Q: The target is an archaeal thiamine-binding protein domain-containing protein, with this sequence: MIIGEISTAPLDKGVHLHEYVKVAVSAIKNTGVKYKTSAMSTTFEAKDLDELLRVVRDAHNAIINLGSQRVYTIVKIDDRRDVDATMETKLGGL

The starting nanobody, numbered sequentially along its chain, is: QVQLQESGGGLVQAGGSLRLSCAASGTTDSILIMGWYRQAPGKEREFVATITSSGDANYADSVKGRFTISRDNAKNTVYLQMNSLKPEDTAVYYCAVYIDDDDYRMYWGQGTQVTVSS

Folding the sequences together gives this model.
């Protein structure tokens, strides 16, 4: 698996972010990937880069589709080609 | 089962007004987002307006200043006041809601036709 991390939020909503962030997390859940939401971001497992980027697109677009005029998204990609990584094995390697 | 009941569509002359309504039923969960989307023949469905449970509203640039979205949280009902209507506003208007439930999806109404004549 490839490990992804995403943080996405509207920049045009001031302090009114929680409903938009919930919708973005719901879009990630709807892809069916294994995920874990934390205080700052959502980490997930993708079988390949195409699936990872689809998850990112779906989450980012979920906020745009609610009418946000500016969405800020940060993505991390950890593509280990030497092992079949998971979120759990990544934590154990620390 | 979540159900959306839309009303208020119809035929109107350019410059006229319509008020759309949509009532959501079949859930006890909070409705995070309520909104309106539209689809003209041969075009993709497009965003018109949304409103959050806290009252934060969003509008497409093409309707800003002419359309007003509002919601009644006690009735789970969203409204779209459409003023200064133009022929380009002709479309099927769909109510949509995002519910704070474990289904993680947008629920869609059946649509109501709005036709604006010259």

A: All structures and outcomes here are computed predictions, not laboratory measurements.

Q: What does the first step, D56F in the binder's CDR2, do?

A: It is predicted to diminish binding. D56 forms a salt bridge with target K13 and a hydrogen bond to target Y20. Phenylalanine can make neither, and the mutant has no reliable modelled placement.

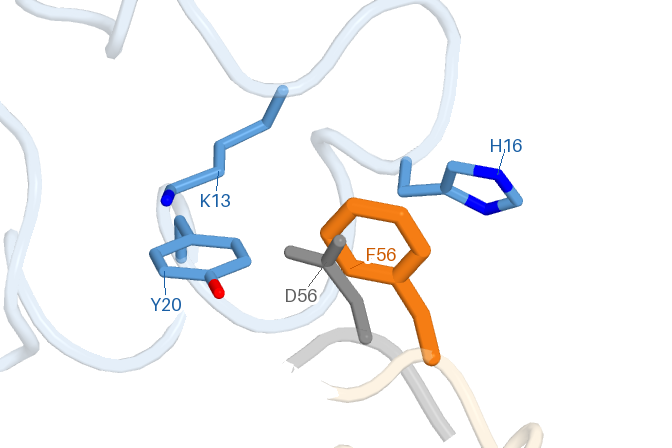
D56F near target K13, H16 and Y20, with the old side chain gray, the new one orange and target residues blue. These views use one predicted model apiece and draw its polar contacts as dashes; the text counts only contacts that most of the models share.

Q: What about L32E in CDR1 together with N58D in CDR2?

A: Predicted binding diminishes sharply. L32 rests against target E19 and K22, while N58 hydrogen-bonds to target K13, Y20 and the L66 backbone. Glutamate might repel E19, and aspartate lacks asparagine's hydrogen-bond donor, but the pose is uncertain and neither mutation can be blamed alone.

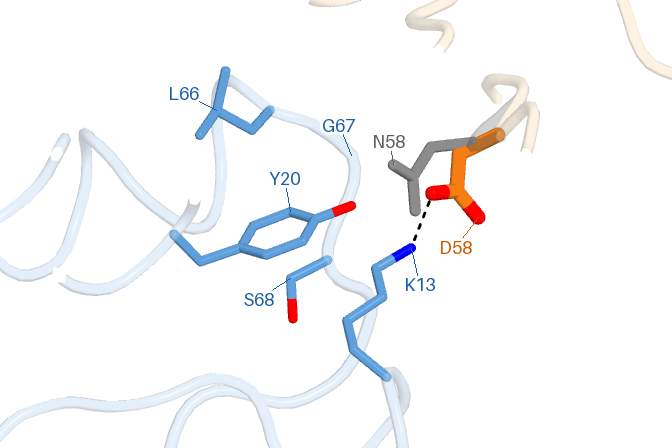
N58D with target K13, Y20, L66 and G67.

Q: And Y98F, in CDR3?

A: Binding is predicted to stay about the same. The ring still lies against target V23 and S26 and also reaches K22, so the hydroxyl seems dispensable. The starting design remains the incumbent.

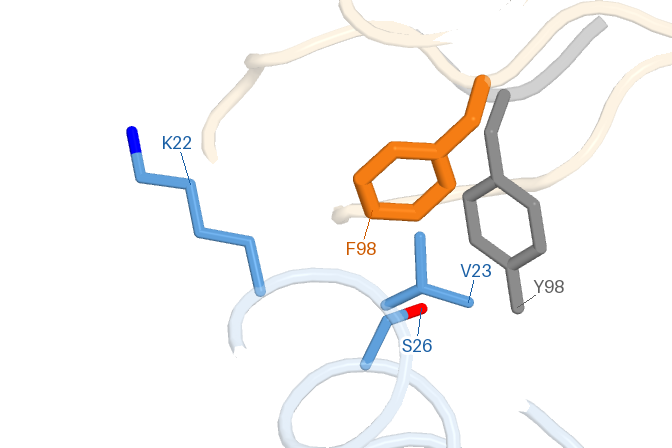
Y98F with target K22, V23 and S26.

Q: How does Y104D, also in CDR3, fare?

A: It leaves predicted binding essentially unchanged. Tyrosine's packing against target S26 and K29 gives way to a backbone hydrogen bond to S26 and a salt bridge with K29, apparently an even trade.

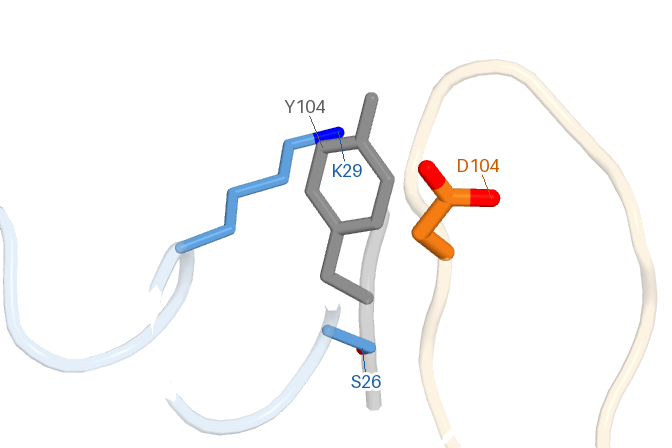
Y104D with target S26 and K29.

Q: What happens with N58A?

A: This mutation is predicted to diminish binding. Alanine still touches target G67 but loses the hydrogen bonds to K13, Y20 and the L66 backbone, suggesting that a polar group is useful here.

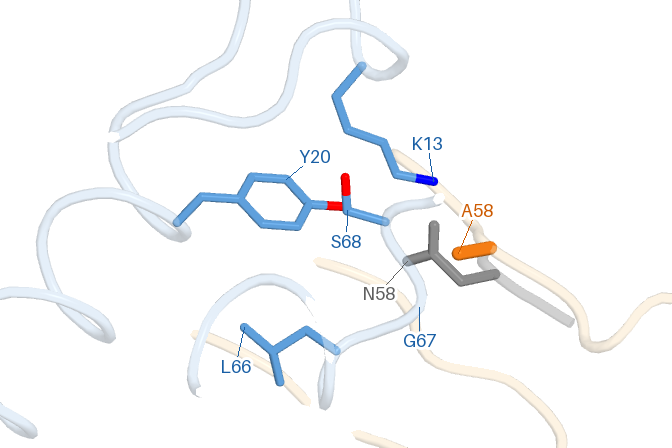
N58A with target K13, Y20, L66 and G67.

Q: And Y104P?

A: No real change in binding is predicted. Proline sits against target S26 and K29 as tyrosine does, so in this design an aromatic ring seems optional there.

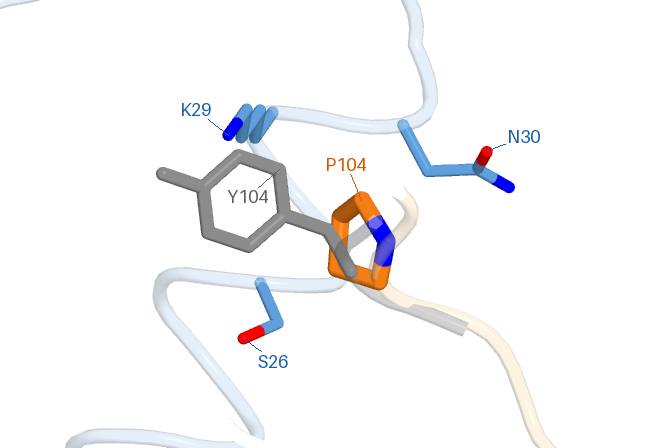
Y104P with target S26, K29 and N30.

Q: What does N58Y do?

A: It is predicted to diminish binding greatly. The nanobody no longer docks convincingly. A large ring may not fit where asparagine nestles among target K13, Y20, L66 and G67.

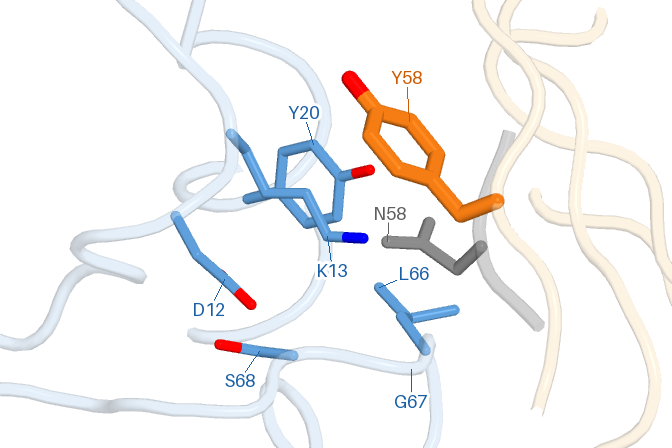
N58Y with target K13, Y20, L66 and G67.

Q: What about D100R, in CDR3?

A: Expected binding diminishes. D100 forms a salt bridge with K22 on a target helix. Arginine instead puts a positive charge beside that lysine, probably turning attraction into repulsion.

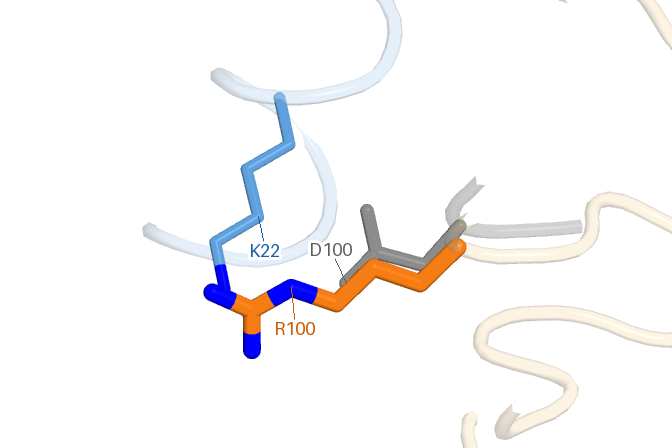
D100R with target K22.

Q: And S54Y, in CDR2?

A: It is predicted to boost binding and becomes the incumbent. Serine's hydrogen bonds to target E19 vanish, and tyrosine only grazes that residue. Binder L32 loses touch with target K22, but binder I33 gains packing against target E19 and Y20 and a backbone hydrogen bond to E19. The benefit may come from this resettling of CDR1.

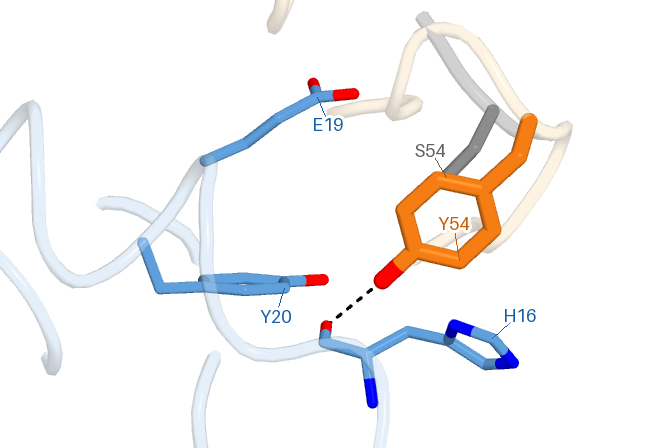
S54Y with target H16, E19 and Y20.

Q: With Y54 in place, what does Y104F do?

A: Predicted binding holds steady. Phenylalanine keeps the packing and backbone hydrogen bond to target S26 and adds contact with K22. The hydroxyl appears unimportant at this stage, and the incumbent stands.

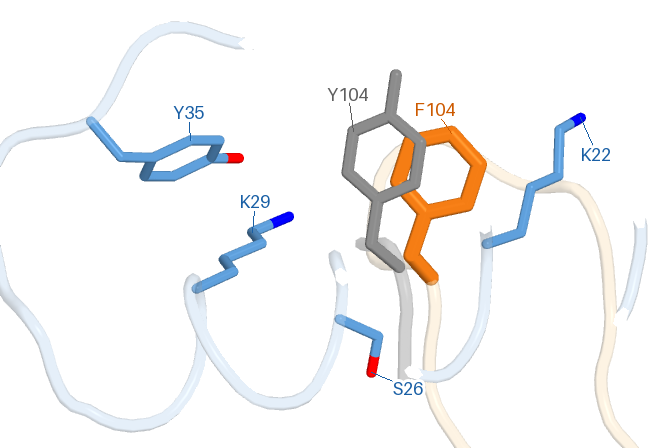
Y104F with target K22, S26 and K29.

Q: What about L32S together with R105Q in CDR3?

A: The pair is predicted to boost binding, and both mutations join the incumbent. S32 hydrogen-bonds to target E19, where leucine only packed. Q105 hydrogen-bonds to target S26 and N30, whereas arginine merely brushed S26.

Binder D103 also gains a salt bridge with target K29, and binder Y104 now contacts target V23 and hydrogen-bonds to the E19 backbone, although binder I33 and Y98 lose some contacts. Better polar pairing is a plausible cause, but the credit cannot be divided.

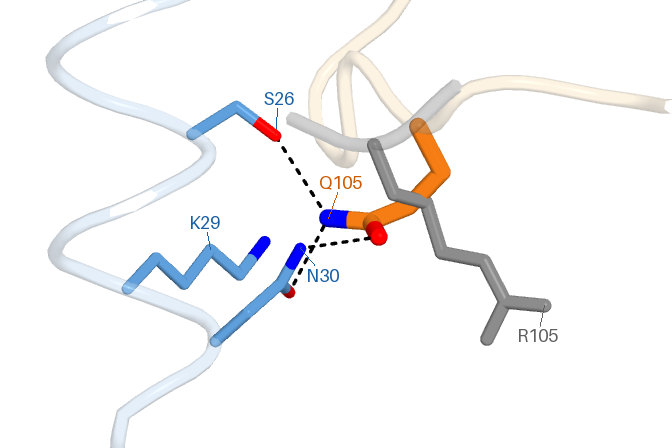
R105Q with target S26, K29 and N30.

Q: How does Y54G compare?

A: It makes little difference to predicted binding, so Y54 stays. The tyrosine now leans on target H16, while glycine makes no lasting contact. That suggests the ring itself contributes little in this design.

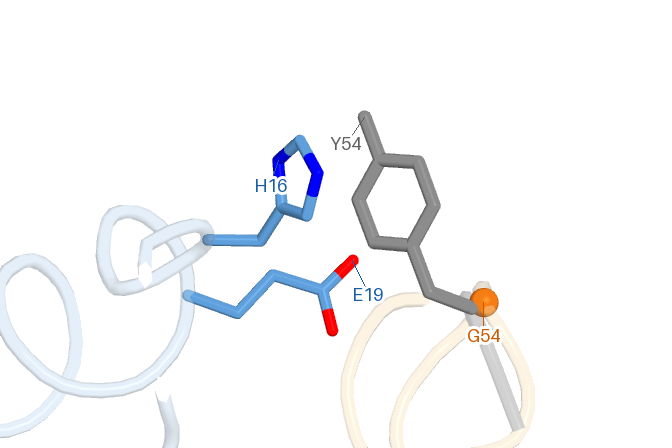
Y54G with target H16 and E19.

Q: And D56P with Y98R?

A: Together they are predicted to diminish binding severely. In the incumbent, D56 lightly touches target Y20 and Y98 packs against target V23, but the mutant has no trustworthy pose. Proline could distort CDR2, or arginine could be a poor neighbour for valine. The step cannot separate these possibilities.

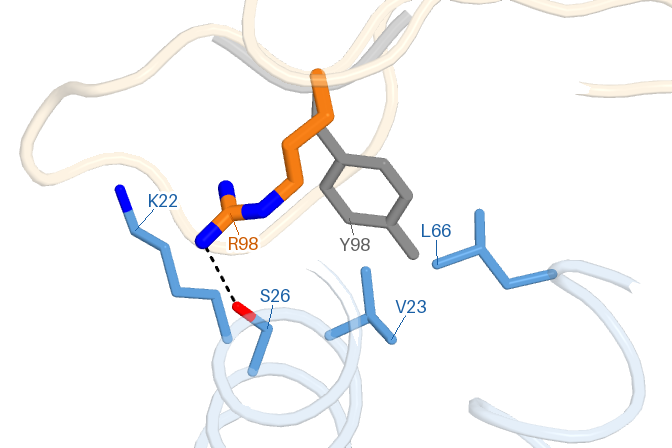
Y98R with target K22, V23, S26 and L66.

Q: What does S32P do?

A: Binding is predicted to diminish. Proline touches target E19 but cannot replace serine's hydrogen bond. Binder S53 and Y104 each lose a hydrogen bond to E19 too, and Y104 leaves target V23, so the disturbance seems to spread across the loops.

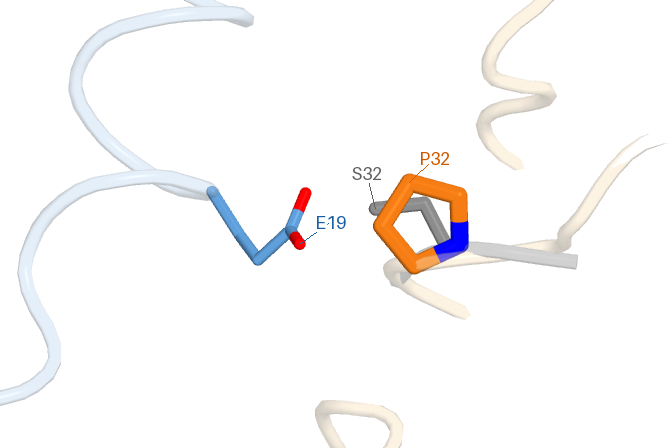
S32P with target E19.

Q: What about S32G with I33Y?

A: Predicted binding diminishes markedly. Glycine gives up the hydrogen bond to target E19, and binder Y104 loses its bond to that residue's backbone. Y33 keeps isoleucine's contact with target L66 and hydrogen-bonds to its backbone, but no longer packs against E19. A looser hold on E19 may be responsible, through either mutation or both.

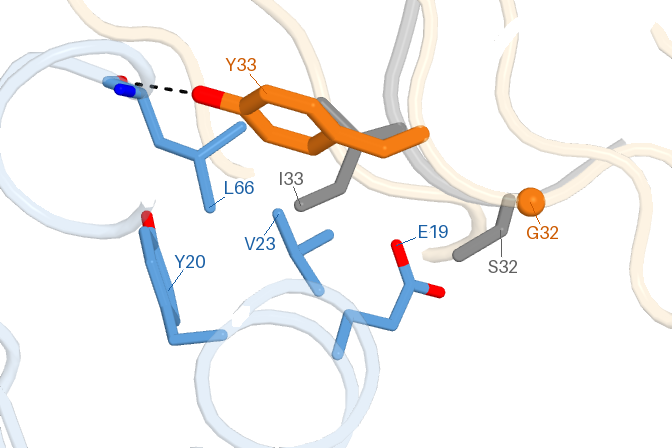
I33Y and S32G with target E19, Y20, V23 and L66.

Q: And N58S?

A: This step is predicted to boost binding, so S58 enters the incumbent. Serine keeps the hydrogen bond to target K13 and the contact with G67 but drops the bonds to Y20 and the L66 backbone. Binder I33 regains packing against target Y20. The contacts do not fully explain the gain, though serine may offer a closer fit while keeping the polar group that alanine lacks.

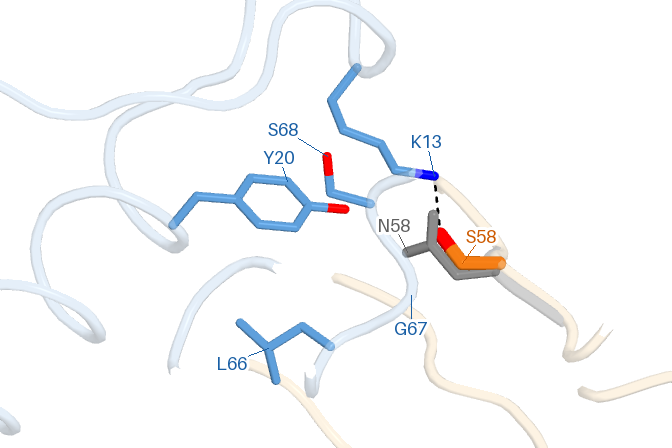
N58S with target K13, Y20, L66 and G67.

Q: What does Y104S do?

A: It is predicted to diminish binding. Serine retains the backbone hydrogen bond to target S26 but loses tyrosine's packing against K22 and V23 and its bond to the E19 backbone. Binder S32 and D103 also lose their respective links to target E19 and K29, namely a hydrogen bond and a salt bridge, despite some new contacts elsewhere. The earlier, neutral swaps here precede L32S and R105Q, so tyrosine may matter more once it reaches toward E19.

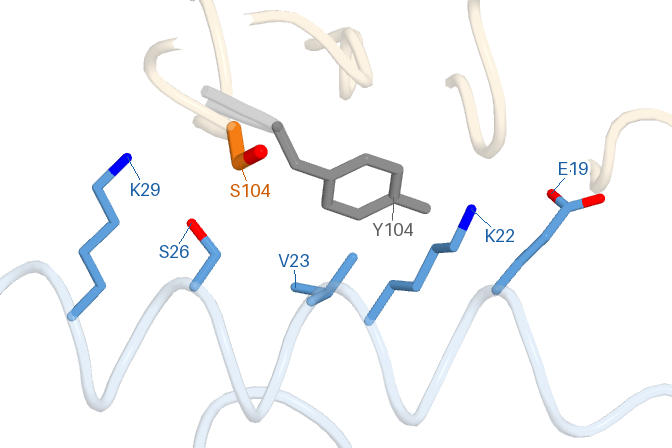
Y104S with target E19, K22, V23, S26 and K29.

Q: Which design comes out best overall?

A: The one carrying L32S, S54Y, N58S and R105Q. It is predicted to bind far better than the start, with moderate confidence in the modelled interface.

Its sequence is: QVQLQESGGGLVQAGGSLRLSCAASGTTDSISIMGWYRQAPGKEREFVATITSYGDASYADSVKGRFTISRDNAKNTVYLQMNSLKPEDTAVYYCAVYIDDDDYQMYWGQGTQVTVSS

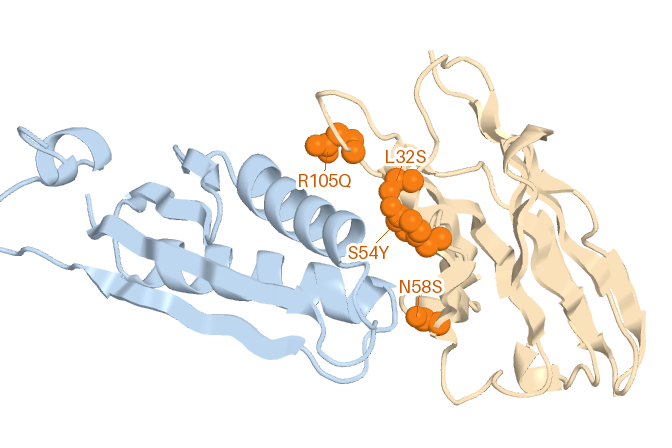
The whole final complex, with the target pale blue, the binder pale orange and side chains that differ from the start as orange spheres.

Q: So what does this target want from a binder?

A: The predictions favor polar partners along the target helix running from E19 to N30. Binder S32 and S53 hydrogen-bond to E19, acidic D100 and D103 pair with K22 and K29, and Q105 bonds to S26 and N30. Binder rings at 98 and 104 cover target V23, with Y104 also reaching the E19 backbone.

Beside this, binder I33, F47 and T50 pack around target L66, while binder Y37 and T50 hydrogen-bond to the target backbone at N65 and L66, respectively. Near target K13 and Y20, the predictions favor aspartate at binder position 56 and a small polar residue at 58. Binder position 54 accepts either tyrosine or glycine.

They disfavor a positive charge facing target K22, phenylalanine at binder position 56, alanine or tyrosine at 58, proline at 32, and trimming Y104 to serine once it lies across the helix.